The target was a TraR/DksA family transcriptional regulator.

Target sequence: MSRSTIHIRHDVPSPRLSKEQLAVLRGMLIQQREFRVDQLTELHRPSPSGPLSSPEPEIFRSLVAGARAALHEVQAALWRMEDGHYGRCVTCDGPVEIERLEILPQTSQCMACLRGPSR

Starting nanobody, numbered sequentially along the chain: EVQLVESGGGLVQAGGSLRLSCVASGITANISFMAWYRQPPGNERDWVATIGINGPTYADSVKGRFTVSRDNAKNTLYLQMNSLEPEDTATYYCWDILNDIWGQGTLVTVSS

Structure prediction before any mutation:
């Protein structure tokens, strides 16, 4: 049983992010989740009668895979907020740069870990 | 793993009502984004309704006639269908959007 699971959902503050900042970022993530759910539901409908009847099967699979990956990334970020770990790099547990989160609230790694360790 | 089983389909007269159930089982059978789709005979599967955190949304063709609801204690999604028309004849499927799991479908036939 994880100690953090027991009390993280009850106001564990993040030293890098205020509650106000978290609320704004959560709102952005919720909007992105709704967008991706809508995208996936539309992709699973018959094409409207336009110049293209349906995308090629390979293109369709790529669009679905991209939308699903984006949805899962957003949902994982929301779960990190519920657990009190949002804003921490999933690789090194150091802070994720605030400027990156303001543009890409779903991001899970700091710049150092995104680049990878020195070879 | 998640499994979805639809039930409640059958033959009904135009103007009638029917309630479909979608029972979710498995370790991830919790609140998730769920949808109802339908496939008329000889046609492609098309969207009926989605239920998520902001409540349900509906296709224009079913607004006011169909209602989606959820019973979290039973891990069951419902589709209440009222004022049924022959054009509602289809196999109805539920879909767990996050897990990408579809049920096997339940047939609804609306006779005129």
């Amino acid at each position: 049983m994880s100690r953090s699971t027991i009390h993280i959902r009850h106001d564990v503050p993040s030293p890098r992010l205020s509650k106000e900042q978290l609320a704004v970022l959560r709102g952005m993530l919720i909007q992105q989740r709704e967008f991706r759910v809508d995208q996936l539901t539309e992709l699973h409908r018959p094409s409207p009668s336009g110049p293209l009847s349906s995308p090629e099967p390979e293109i369709f699979r790529s669009l679905v895979a991209g939308a699903r990956a984006a949805l899962h990334e957003v949902q994982a970020a929301l779960w990190r907020m519920e657990d009190g770990h949002y804003g921490r790099c999933v690789t090194c547990d150091g802070p994720v740069e605030i400027e990156r989160l303001e543009i890409l609230p779903q991001t899970s790694q700091c710049m150092a870990c995104l680049r990878g360790p020195s070879r | 793993e998640v499994q979805l089983v639809e039930s409640g389909g059958g033959l009904v007269q135009a103007g009638g009502s029917l309630r479909l159930s979608c029972v979710a089982s498995g370790i991830t059978a919790n609140i998730s984004f769920m949808a109802w789709y339908r496939q008329p005979p000889g046609n492609e599967r098309d969207w009926v309704a989605t239920i998520g955190i902001n409540g349900p949304t509906y296709a224009d063709s079913v607004k006011g006639r169909f209602t989606v609801s959820r019973d979290n204690a039973k891990n069951t999604l419902y589709l209440q269908m009222n004022s049924l028309e022959p054009e509602d004849t289809a196999t109805y499927y539920c879909w767990d959007i996050l897990n990408d799991i579809w049920g096997q479908g339940t047939l609804v036939t609306v006779s005129s």

All structures and binding effects were predicted from computed models, not measured.

## Variant 1: T50I, N54F, L98E and D100A

The changes T50I, N54F, L98E and D100A made the binder's predicted hold far looser. In the starting design, Thr50 and Asn54 of CDR2 only grazed the target. In CDR3, Leu98 lay against target Leu71 and made a backbone hydrogen bond to His72, while Asp100 formed a salt bridge with target Arg68. The variant could not be placed reliably, and no single change could be blamed. The starting design remained the template, the best design so far and the basis for the next variant.

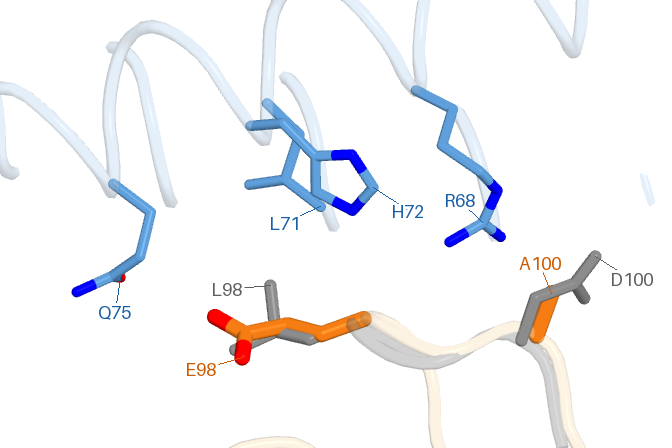
L98E and D100A overlaid on the earlier pose, with old side chains gray, new ones orange, and target Arg68, Leu71, His72 and Gln75 blue. Each close-up shows one of several predicted models, with close polar atoms joined by dashes; the discussion ignores those that don't recur across predictions.

## Variant 2: D100Q

When D100Q was modeled alone, the complex was greatly destabilized. Aspartate had both rested against target Arg68 and paired with its charge. Glutamine is longer and neutral, so loss of the salt bridge plausibly explained why no dependable binding mode emerged.

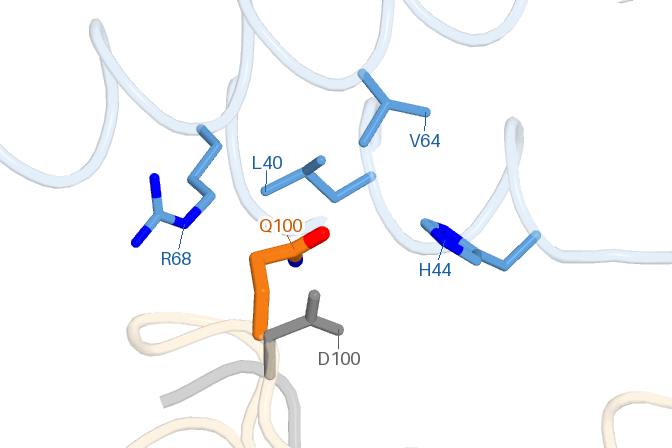
D100Q with target Leu40, His44, Val64 and Arg68.

## Variant 3: N54R

With N54R in the sequence, predicted affinity was about the same. Asparagine in CDR2 had just reached target Glu34, whereas the longer arginine settled against it. Despite their opposite charges, no salt bridge appeared, and the change was not kept.

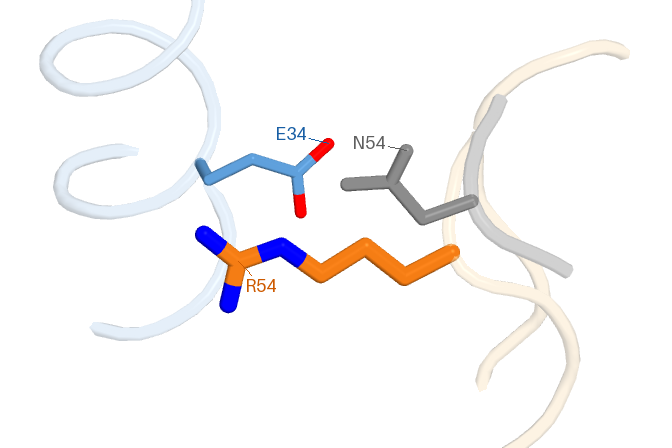
N54R with target Glu34.

## Variant 4: D100S

Introducing D100S was predicted to lower binding sharply. Serine is small and polar but cannot replace the ion pair with target Arg68, and the binder found no convincing position. That both a short and a long neutral residue failed suggested that the charge mattered.

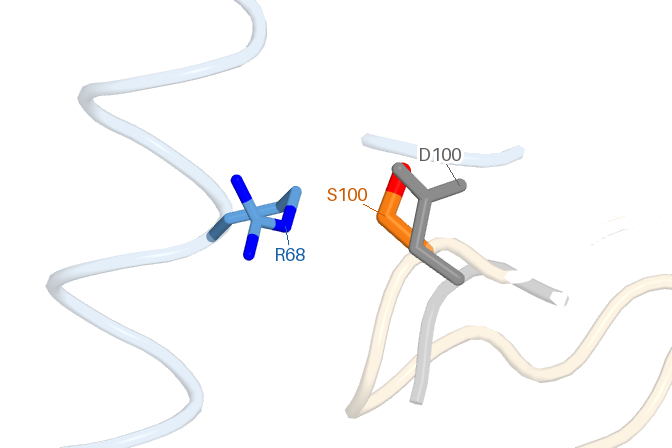
D100S with target Arg68.

## Variant 5: T50Y

The computed verdict on T50Y was greatly reduced binding. Threonine in CDR2 had brushed target Val37 and Thr41, and with tyrosine the arrangement of the complex became uncertain. A large ring may not have fitted so close to the target helix.

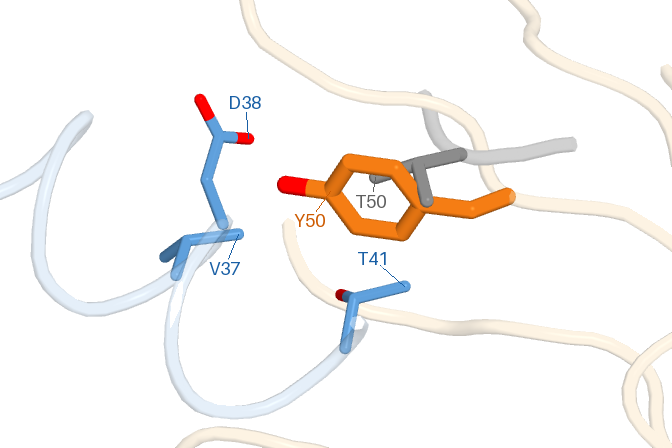
T50Y with target Val37, Asp38 and Thr41.

## Variant 6: G55R

The change G55R tightened the predicted hold on the target. Neither glycine nor arginine made a persistent target contact from this CDR2 position, and binder Phe33 lost its contact with target Val37, so the contacts did not explain the gain. This variant became the template.

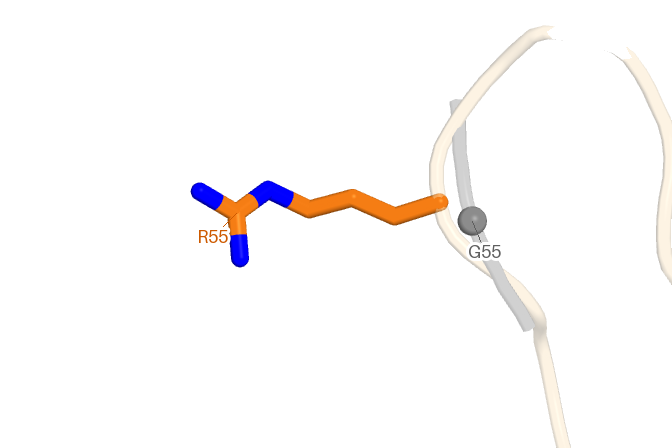
G55R, with no target residue near enough to be drawn.

## Variant 7: L98V

When L98V was modeled, the complex was severely destabilized. In the template, Leu98 lay against target Leu71 and His72, with a backbone hydrogen bond to the latter. Valine gave no reliable complex. It is also hydrophobic, but is shorter and branches closer to the backbone, and perhaps could not cover the same surface.

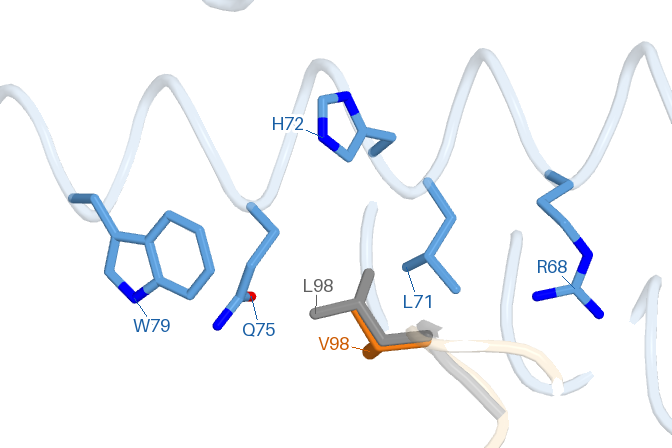
L98V with target Arg68, Leu71, His72, Gln75 and Trp79.

## Variant 8: L98F

Once L98F was in the sequence, predicted affinity was higher. Phenylalanine preserved leucine's contacts with target Leu71 and His72, including the backbone hydrogen bond, and extended to Gln75 and Trp79. Binder Phe33 also regained target Val37. The broad aromatic ring probably covered this helical patch more fully, and L98F joined G55R in the template.

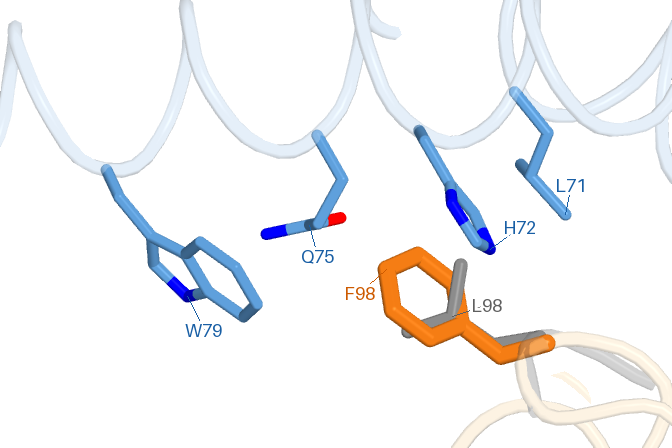
L98F with target Leu71, His72, Gln75 and Trp79.

## Variant 9: I53V

Introducing I53V left predicted binding essentially intact. Isoleucine in CDR2 had skimmed target Arg33, and valine, although smaller, made fuller contact with it. This brought no evident advantage, and the template kept Ile53.

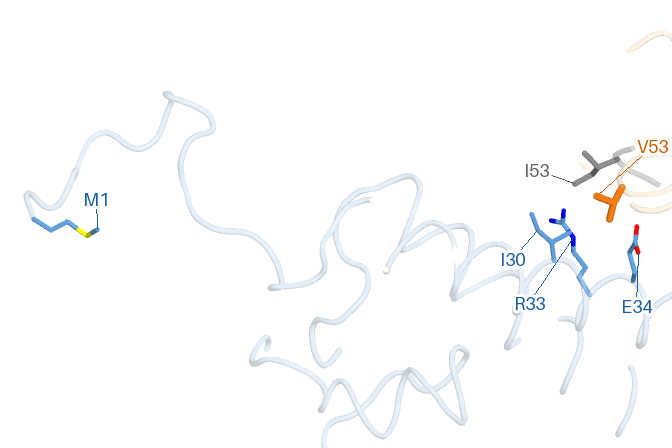
I53V with target Met1, Ile30, Arg33 and Glu34.

## Variant 10: S32D, G52T, I53V and N54D

The computed verdict on S32D, G52T, I53V and N54D together was improved binding. Asp32 in CDR1, like serine before it, had no lasting target contact. In CDR2, Thr52 lightly touched target Arg33, Glu34 and Val37, which glycine had not. Val53 retained a marginal contact with target Arg33, and Asp54 gave up asparagine's with target Glu34. Framework Trp47 gained contact with target Thr41.

The binder may have seated itself better along the helix, but no single change could be credited. All four entered the template.

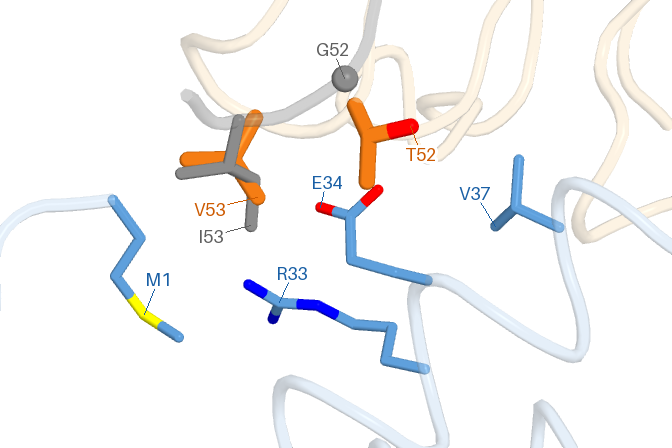
G52T and I53V with target Met1, Arg33, Glu34 and Val37.

## Variant 11: F33I

With the change F33I, the predicted hold was neither appreciably tighter nor looser. The CDR1 phenylalanine had spanned target Arg33, Val37 and Gln75, while isoleucine kept only Val37. A new hydrogen bond from binder Thr52 to target Glu34 may have offset the loss. The template retained Phe33.

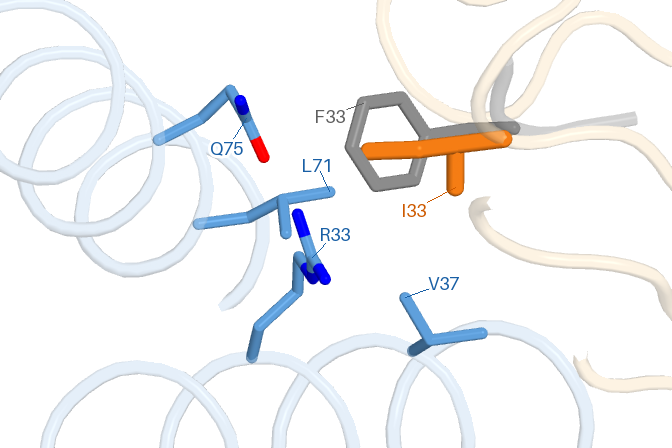
F33I with target Arg33, Val37, Leu71 and Gln75.

## Variant 12: F98L

When the reversion F98L was modeled, the complex was destabilized. Leucine still engaged target Leu71 and His72 but no longer reached Gln75 or Trp79. A new salt bridge between binder Asp54 and target Arg33 did not make up the difference, supporting the inference that the ring's wider coverage mattered.

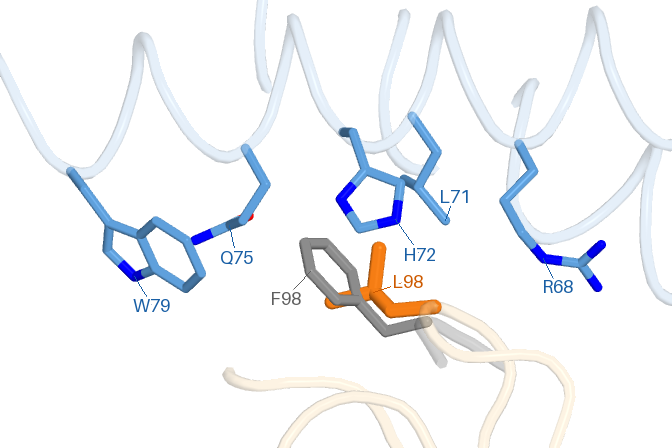
F98L with target Arg68, Leu71, His72, Gln75 and Trp79.

## Variant 13: F33I, V53G, F98I and D100S

With F33I, V53G, F98I and D100S in the sequence, predicted affinity was lower. Binder Ile33 exchanged target Val37 for Leu71, and Gly53, like valine, only grazed target Arg33. Ile98 lost target Trp79, and its backbone hydrogen bond moved from His72 to Arg68. Ser100 touched that arginine without a salt bridge.

Elsewhere in the binder, Thr52 pressed closer to target Arg33, Trp95 lost target Thr41, and Ile97 lost its backbone hydrogen bond to target Arg68. A complex could thus be modeled without Asp100 in this setting, though the penalty could not be divided among the changes.

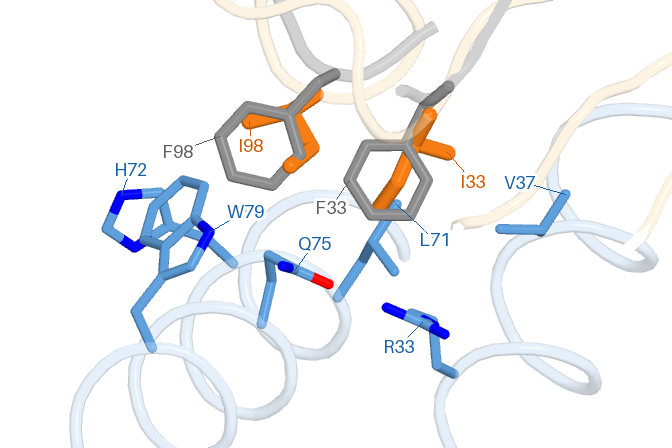
F98I and F33I with target Arg33, Val37, Leu71, His72, Gln75 and Trp79.

## Variant 14: T52V, V53A, W95Y and F98Q

Introducing T52V, V53A, W95Y and F98Q lowered predicted binding greatly, and the binder sat differently on the target. In CDR3, Trp95 had covered target Leu40, Thr41 and His44, whereas tyrosine scarcely met His44. Gln98 left the phenylalanine's patch for target Val64 and Arg68, hydrogen bonding to the latter. Val52 now lay against target Val37, Leu40 and Thr41, and Ala53 moved from target Arg33 to faint contacts with Val37, Leu71 and Gln75. Replacing two aromatic anchors at once may have caused the shift, but neither change was tested alone.

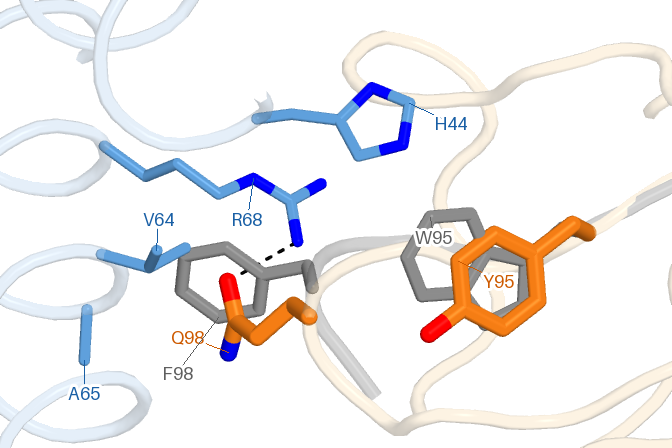
F98Q and W95Y, with the old binder overlaid on the new pose, beside target His44, Val64, Ala65 and Arg68.

## Variant 15: F33Q

The computed verdict on F33Q was roughly unchanged binding. Glutamine lost the ring's contact with target Arg33, kept Val37 and formed a hydrogen bond to Gln75. A polar interaction could apparently stand in for some aromatic packing here. The change was not carried forward.

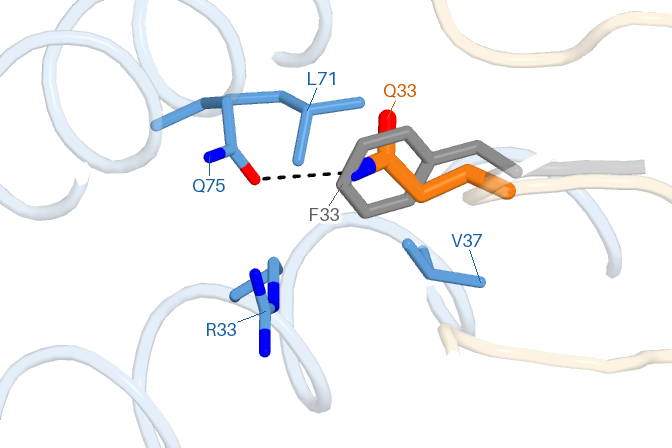
F33Q with target Arg33, Val37, Leu71 and Gln75.

## Variant 16: D100R

The change D100R left the predicted hold far looser. It replaced the salt-bridge partner of target Arg68 with a bulky residue of like charge, and no trustworthy placement resulted. Repulsion may have compounded the loss of the ion pair, although neutral replacements had also been very costly.

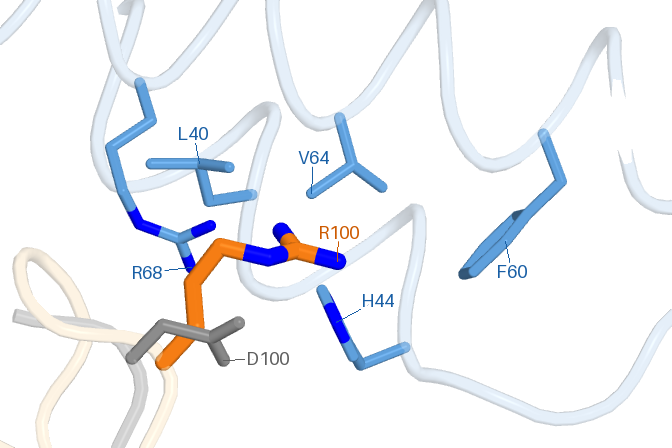
D100R overlaid on the earlier pose, with target Leu40, His44, Phe60, Val64 and Arg68.

## Variant 17: T52M, I97W, F98H and D100Q

When T52M, I97W, F98H and D100Q were modeled, the complex was strongly destabilized. Binder Ile97 had rested on target Leu40 and made a backbone hydrogen bond to Arg68. The variant enlarged both this residue and the lightly engaged Thr52, put a smaller, more polar ring at 98 and removed the charge at 100. Its contacts could not be established. D100Q had been very damaging alone on an earlier template and may have sufficed here.

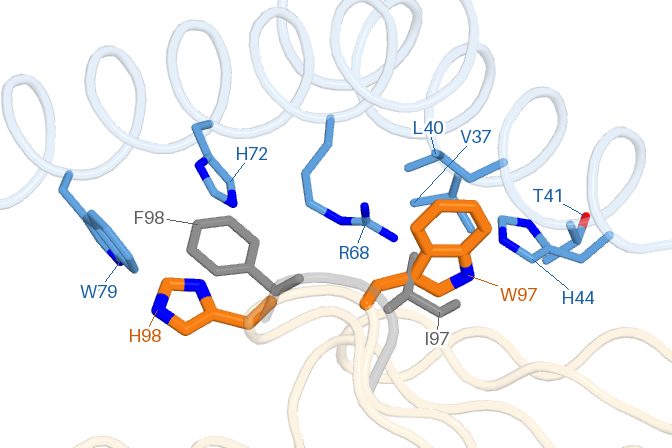
I97W and F98H overlaid on the earlier pose, with target residues including Leu40, Arg68, His72 and Trp79.

## Variant 18: T52I

Once T52I was in the sequence, predicted affinity was lower. Isoleucine turned threonine's light touches on target Arg33, Glu34 and Val37 into full contacts, but binder Phe33 lost Val37. The larger side chain may have crowded its neighbor, and it offered no hydroxyl to this partly charged surface.

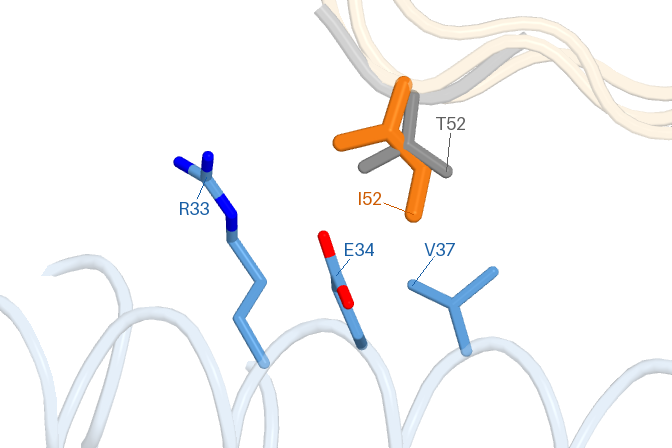
T52I with target Arg33, Glu34 and Val37.

## The resulting design

Variant 10 was the best design overall, carrying S32D, G52T, I53V, N54D, G55R and L98F. Its predicted binding was far better than that of the starting nanobody, and its interface was modeled with confidence.

Final sequence: EVQLVESGGGLVQAGGSLRLSCVASGITANIDFMAWYRQPPGNERDWVATITVDRPTYADSVKGRFTVSRDNAKNTLYLQMNSLEPEDTATYYCWDIFNDIWGQGTLVTVSS

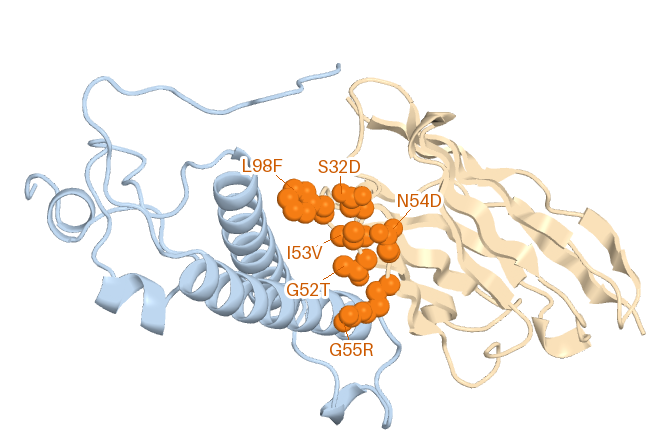
The final complex, with the target pale blue, the binder pale orange and side chains that differ from the start as orange spheres.

## What the target favored

The predictions favored a CDR3 with aspartate at 100 to pair with target Arg68, and phenylalanine at 98 to span target Leu71, His72, Gln75 and Trp79. Beside them, Trp95 covered target Leu40, Thr41 and His44, and Ile97 engaged target Leu40 and Arg68, though neither was varied alone. The unaltered framework residues Tyr37, Glu44, Asp46 and Trp47 met the target stretch from Thr41 to Pro46, with Tyr37 hydrogen bonded to the backbone of target Thr41 and Asp46 in a salt bridge with target Arg45.

CDR1 and CDR2 allowed more latitude. Binder position 33 accepted phenylalanine, isoleucine or glutamine, and 53 accepted isoleucine or valine. The models preferred Arg55, for no visible reason, and Asp32, Thr52, Val53 and Asp54 as a group. They disfavored neutral or positive residues at 100, smaller aliphatic side chains at 98, and added bulk in the form of tyrosine at 50 or isoleucine at 52.